Biochemist: The target is GTP-dependent dephospho-CoA kinase from Caldisphaera.

Target sequence: MKFVGLTLPENVRYDFSQPRGRVISGELKSYIESREWNFVICVGDVVTYYCLKANRKPDIIIIDGKTLRSKEGFSFDSNPIDYNLIKIKNPPGMLTYDNIDLLCNILKSKNKEKILIYVDGEEDLLALPTLSCAQDNSLVIYGIPNKGAALVNVNNYIRRELQNKILVLKPGIIETK

Starting minibinder sequence: MTPYEMLELTIEQIREAKAAGGADGEKRVEELKQEALKLKHLGRRFGGDPERADALYDIVKAL

Folding the sequences together gives this model.
């Protein structure tokens, strides 16, 4: 199997993991409900678990499912949510062009379907194209290791910053059996 | 610099690498073609003119 996209070495991944918005270790529900968001996008299993406690449900959920399945009191299999499922592969250390294209098409759509993206691979990297393509007044929530959750109100400045950083990433090809 | 301007520069670099030739030139062309593919995809998503990205990449395919 052949994956074509952008490679993210560890030092570049560290730079992208820095918060681009408010970082909280408290309740996500009150922030999500604090105003009328265009889109609410939750990236990561743990982040999504807490996002789903809000009365305003995320429009887009991006997870690998490993942590959510193990959490007591939550299961996608026994508590189905009304989300359209998309399964994708995203190899470690890569952002594939197909996944960037998919996310940006969804995020720029006027049709706000509730979508669950189930990722075989690294789902946290998908926060980067999400921030690069999301419309104004979109709330992007993603995990910051050992610090909590970053909450980003997307604007043109943040979107351009991330677009410019993505433009200089090196292309690569990964083949797997 | 826009992704389209970057892609135009990449096209010229491919032409130069092909003219230089040899194993080093061929390796350079391969690397530059990967860069061009990146710029086509990102030009479609970030640049706002997907038809221009496609047209520029059609030049790369002919090289």
């Amino acid at each position: 199997m052949k994956f074509v996209g952008l490679t993210l070495p560890e030092n570049v991944r560290y730079d992208f993991s820095q918060p681009r918005g408010r970082v909280i270790s408290g309740e996500l529900k009150s922030y999500i409900e604090s105003r009328e968001w265009n889109f609410v996008i939750c990236v990561g299993d743990v982040v999504t678990y807490y996002c789903l406690k809000a009365n305003r449900k995320p429009d887009i959920i991006i997870i690998d499912g490993k942590t959510l399945r193990s959490k007591e009191g939550f299961s996608f299999d026994s508590n189905p949510i009304d989300y359209n499922l998309i399964k994708i592969k995203n190899p470690p250390g890569m952002l594939t062009y197909d996944n960037i294209d998919l996310l940006c098409n969804i995020l720029k759509s006027k049709n706000k379907e509730k979508i669950l993206i189930y990722v075989d691979g690294e789902e946290d990297l998908l926060a980067l194209p999400t921030l690069s393509c999301a419309q104004d007044n979109s709330l992007v929530i993603y995990g910051i290791p050992n610090k909590g959750a970053a909450l980003v109100n997307v604007n043109n400045y943040i979107r351009r910053e991330l677009q410019n950083k993505i433009l200089v990433l090196k292309p690569g090809i990964i083949e797997t059996k | 610099m826009t992704p389209y301007e970057m892609l135009e520069l990449t096209i010229e670099q491919i032409r130069e690498a092909k003219a230089a030739g040899g194993a080093d030139g061929e390796k350079r062309v391969e690397e530059l073609k990967q860069e061009a593919l990146k710029l086509k995809h990102l030009g479609r998503r970030f640049g706002g003119d997907p038809e221009r990205a496609d047209a520029l990449y059609d030049i790369v395919k002919a090289l």

Structural biologist: All structures and binding effects here are computed predictions, not measurements.

Biochemist: After the binder mutations Q34L and F46W, does binding go down?

Structural biologist: No, predicted binding goes up. On the binder's second helix, L34 keeps glutamine's contact with target P171 and also reaches I173, a nonpolar pair that suits leucine. W46 meets target S132, C133, Q163 and I166, as phenylalanine does. Either mutation could be responsible, and both carry forward.

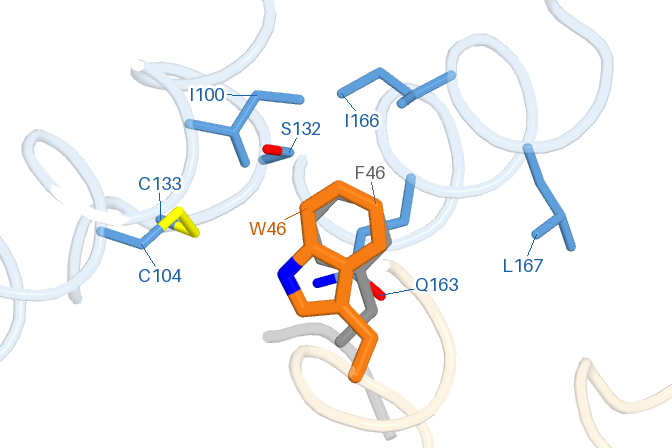
F46W near target S132, C133, Q163 and I166, with the old side chain gray, the new one orange and target residues blue. Here and below, any dashes link polar atoms that lie close in one sampled model; the description keeps to bonds found in a majority of the models.

Biochemist: Is the H41F candidate predicted to bind more strongly?

Structural biologist: No, it appears comparable. Histidine rests against target Y97, while phenylalanine also touches I100 and D101. The wider contact brings no evident benefit, so H41 stays.

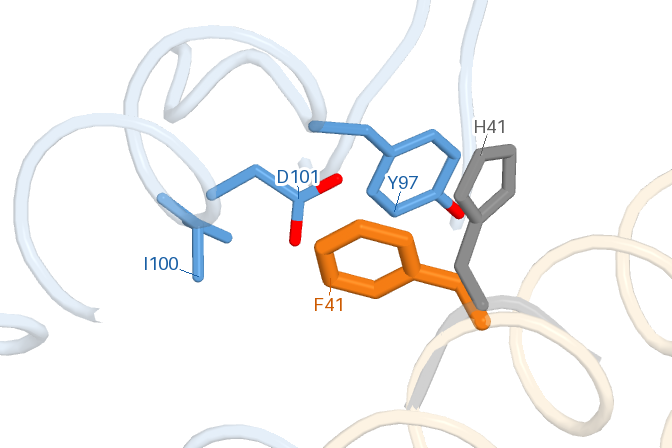
H41F beside target Y97, I100 and D101.

Biochemist: In what direction, if any, would R45K move binding?

Structural biologist: Downward, in the prediction. Lysine keeps the contact with target C104 and the hydrogen bond to N105, but loses arginine's salt bridge to D101. That loss may outweigh new hydrogen bonds from its backbone to target K108 and from binder H41 to target D101. R45 stays.

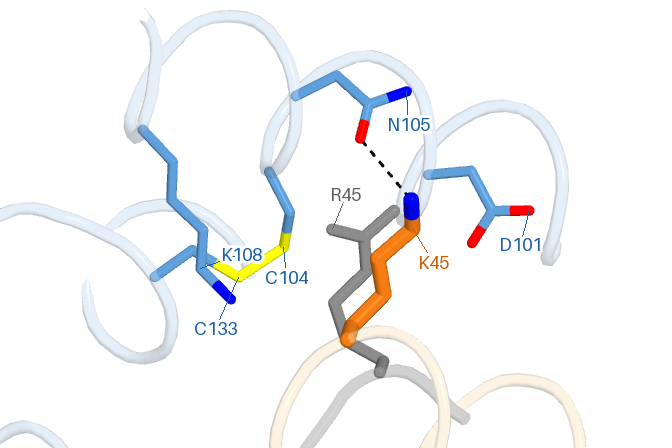
R45K among target D101, C104, N105 and K108.

Biochemist: Characterise the effect of K38N.

Structural biologist: Very unfavourable: predicted binding suffers badly. Binder K38 lies against target L6 and P171 and hydrogen-bonds to the backbone of L167 and L169. Asparagine is probably too short to do likewise, though this candidate cannot be placed reliably on the target. K38 stays.

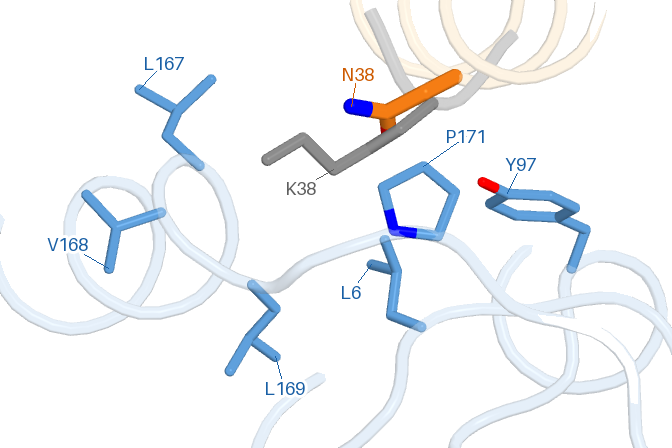
K38N near target L6, L167, L169 and P171.

Biochemist: Assess whether P3Y with W46F damages binding.

Structural biologist: It doesn't; modelled binding improves. On the binder's first helix, proline only grazes target L167, whereas the larger tyrosine settles against it, plausibly covering more nonpolar surface. Binder K38 now touches that leucine too. The restored F46 has the same partners as tryptophan. The credit cannot be divided, and both mutations are kept.

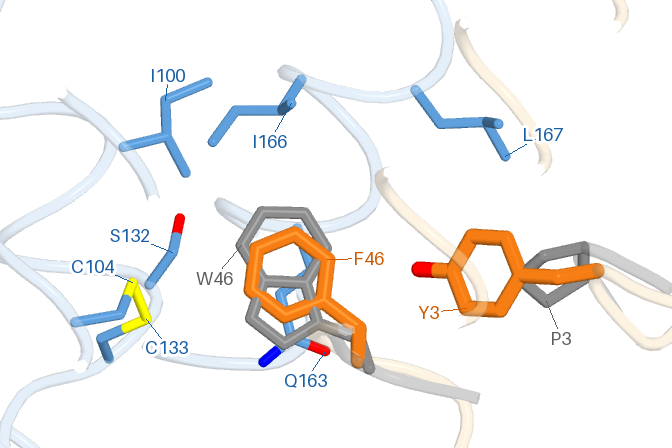
W46F and P3Y with target S132, C133, Q163, I166 and L167.

Biochemist: True or false: the R45Q candidate binds less tightly than the best design so far.

Structural biologist: False; it is predicted to bind more tightly. Arginine forms a salt bridge with target D101 but sits near the positive K108. Neutral glutamine hydrogen-bonds to target D101, N105 and K108, and binder H41 gains a hydrogen bond to target D101. These bonds, with less repulsion, probably more than repay the lost bridge. Q45 carries forward.

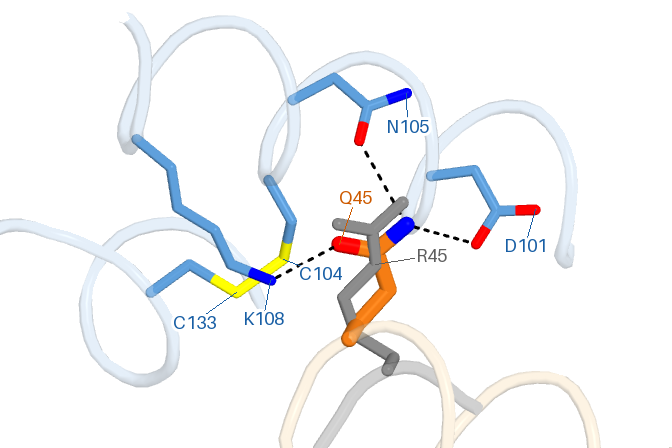
R45Q among target D101, C104, N105 and K108.

Biochemist: Does binding fall after Q45D?

Structural biologist: No, it is expected to stay level. Aspartate still touches target D101 and C104 and keeps a backbone hydrogen bond to K108. However, it loses glutamine's side-chain hydrogen bonds and brings a like charge near D101, so the contacts don't explain the tolerance. Q45 stays.

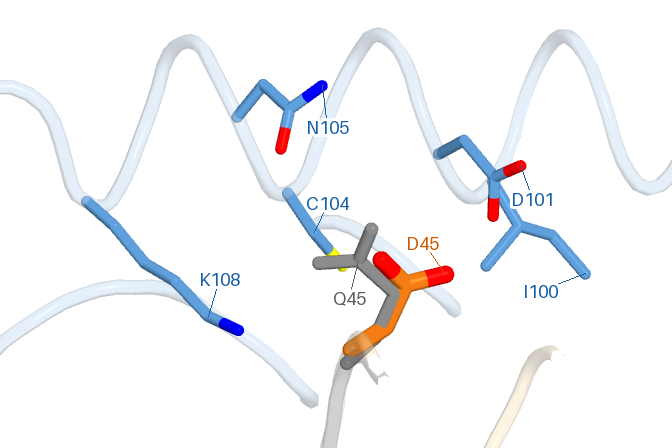
Q45D beside target D101, C104 and K108.

Biochemist: Is the F46V candidate predicted to bind more strongly?

Structural biologist: No, it appears to bind far more weakly. The phenylalanine ring spans target S132, C133, Q163 and I166, while valine reaches only Q163, presumably leaving the pocket underfilled. Binder Q45 also loses its hydrogen bond to target N105. F46 stays.

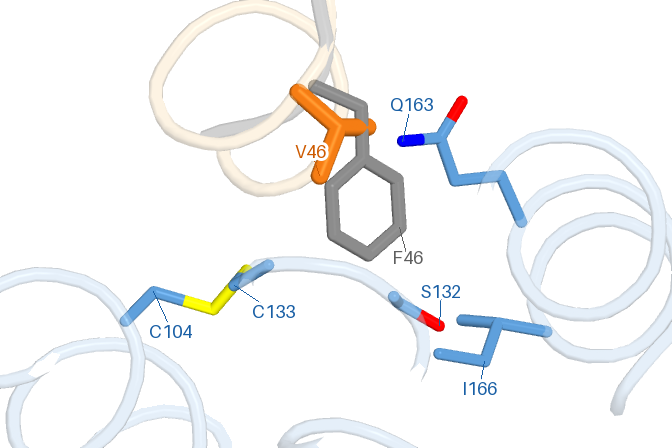
F46V with target S132, C133, Q163 and I166.

Biochemist: Which way, if any, would L39V with L42K move binding?

Structural biologist: Sharply downward, by prediction. Binder L42 nestles against target I166 and L167, while binder L39 only brushes the latter. Putting a charge on that greasy patch is the likelier problem, but the mutations come together and no dependable bound arrangement emerges. Neither is kept.

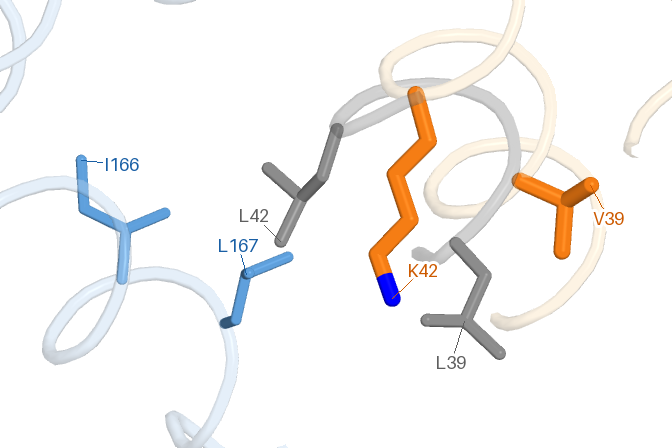
L42K and L39V near target I166 and L167.

Biochemist: How would you characterise Q45L with F46D?

Structural biologist: Strongly unfavourable for computed binding. Leucine touches target C104 and C133 but cannot make glutamine's side-chain hydrogen bonds. Aspartate gives up the ring's packing for a salt bridge with target R160. Given F46V, losing the ring probably matters, though leucine may contribute. Both are dropped.

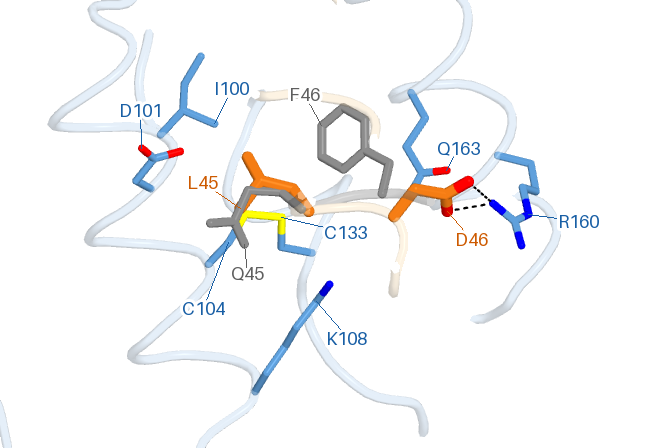
Q45L and F46D with target D101, C104, C133 and R160.

Biochemist: Assess whether Q45H damages binding.

Structural biologist: It doesn't; predicted binding is stable. Histidine retains the hydrogen bond to target D101, the contact with C104 and the backbone bond to K108. The lost side-chain bonds to target N105 and K108 seem dispensable. With no gain, Q45 stays.

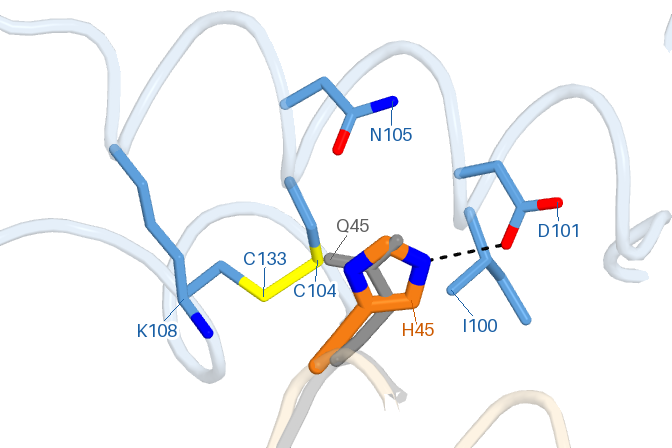
Q45H among target D101, C104, N105 and K108.

Biochemist: True or false: the K38Y candidate binds less tightly than the best design so far.

Structural biologist: True, it is predicted to bind much less tightly. Lysine's slender chain passes target L6 and L167 to bond with the backbone of L167 and L169. A rigid ring probably cannot mimic that, although there is no trustworthy model of its contacts. K38 stays.

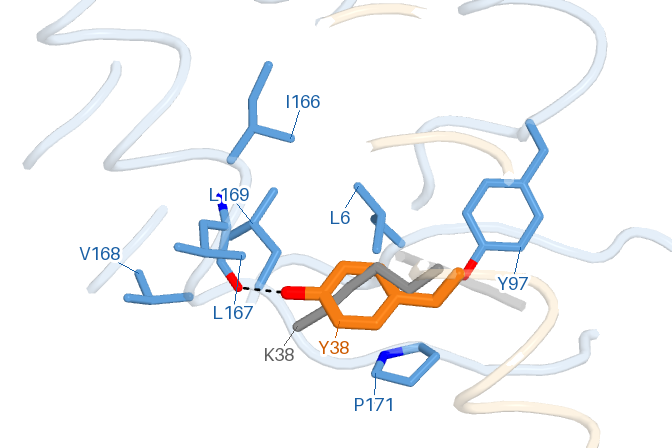
K38Y near target L6, L167 and L169.

Biochemist: After K40Y and Q45R together, does binding go down?

Structural biologist: Yes, modelled binding goes down. Neither residue at binder position 40 makes lasting contact with the target. Arginine regains the salt bridge to target D101 but loses the hydrogen bonds to K108, and binder H41 loses its bond to target D101. Since this reverses the helpful R45Q, arginine is the likely cause. Neither mutation is kept.

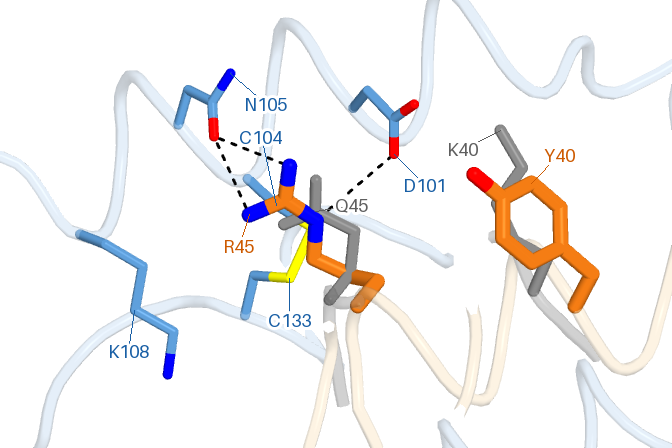
Q45R and K40Y with target D101, C104, N105 and K108.

Biochemist: Is the candidate with H41W and Q45D predicted to bind more strongly?

Structural biologist: No, it appears comparable. Tryptophan leans on target Y97 and D101 without histidine's hydrogen bond. Aspartate again sits near the like charge of target D101, and binder F46 gains contact with target C104. As Q45D alone is neutral, tryptophan seems tolerated too. Neither carries forward.

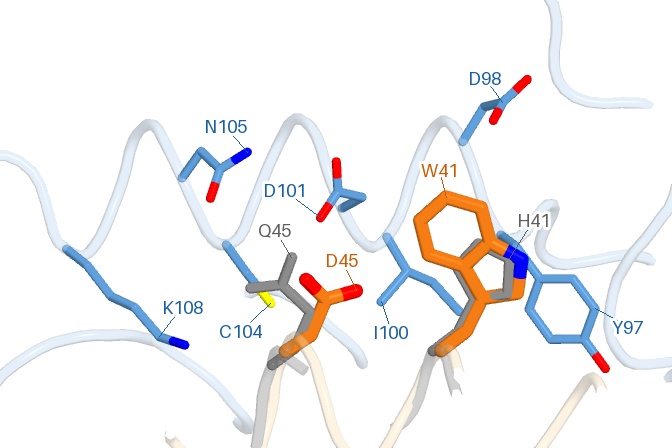
Q45D and H41W with target Y97, D101, C104 and K108.

Biochemist: In what direction, if any, would L34A with K38I move binding?

Structural biologist: Steeply downward, in the prediction, with no reliable placement on the target. Alanine would offer target P171 and I173 less surface than leucine, and isoleucine's side chain cannot hydrogen-bond to the backbone of target L167 and L169. The other replacements of binder K38 suggest its loss could suffice, leaving alanine's share unknown. Both are dropped.

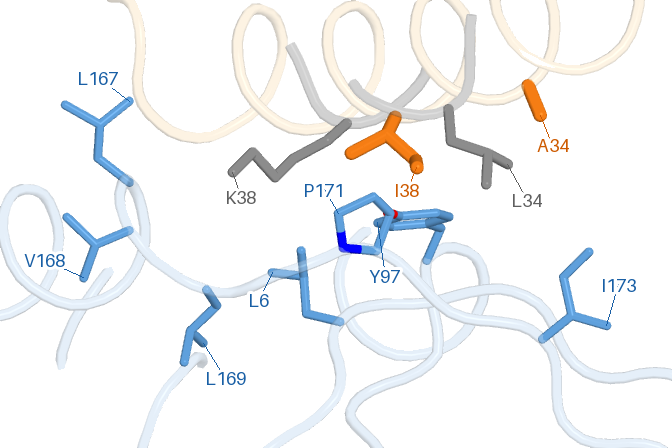
K38I and L34A near target L167, L169, P171 and I173.

Biochemist: Characterise the effect of H41F, now that the binder carries Y3, F46 and Q45.

Structural biologist: Neutral: predicted binding is essentially unaltered. Phenylalanine keeps the contact with target Y97 and replaces the hydrogen bond to D101 with simple packing, suggesting that bond is not essential. H41 stays.

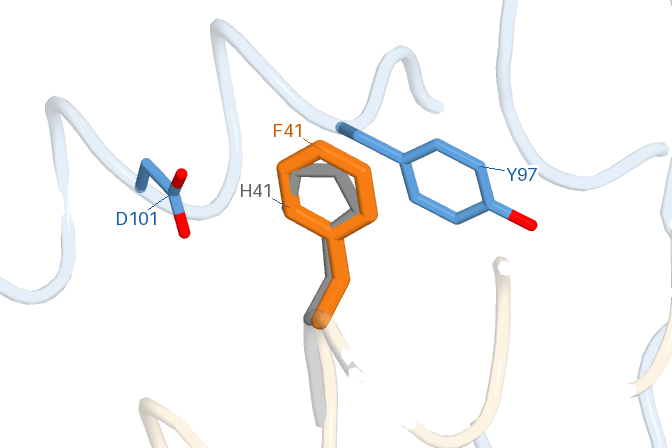
H41F beside target Y97 and D101.

Biochemist: Which design is best overall?

Structural biologist: The one that differs from the start by P3Y, Q34L and R45Q. It ranks far above the start in predicted binding, and its interface is modelled with confidence.

Its sequence is: MTYYEMLELTIEQIREAKAAGGADGEKRVEELKLEALKLKHLGRQFGGDPERADALYDIVKAL

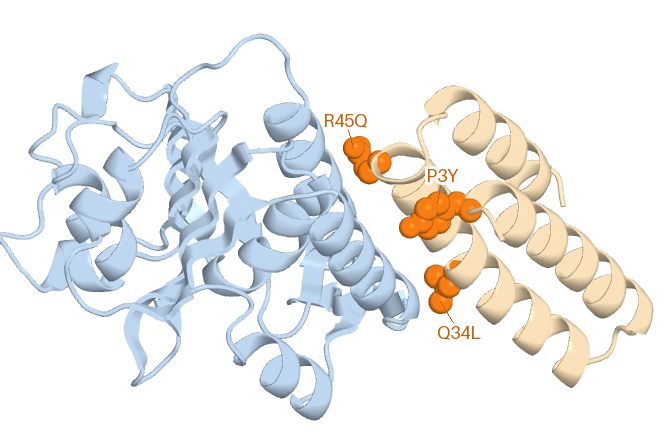
The whole final complex, with the target pale blue, the binder pale orange and the side chains that differ from the start as orange spheres.

Biochemist: What does this target want from a binder?

Structural biologist: The predictions favour an interface carried by the binder's second helix, with lysine at 38 reaching the backbone of target L167 and L169, and an aromatic ring at 46 against target S132, C133, Q163 and I166. Around these they favour nonpolar packing: binder L42 on target I166 and L167, binder L34 on target P171 and I173, and Y3 from the binder's first helix on target L167, though those positions change only alongside other mutations. Binder M6 and L37 touch target L167 and Y97 respectively, but are never varied.

At binder position 45, between target D101 and K108, glutamine, histidine and aspartate fare similarly. Position 41 accepts different rings against target Y97. The predictions argue against replacing K38, putting a small side chain at 46, placing a positive charge at 45 and, probably, introducing one at 42.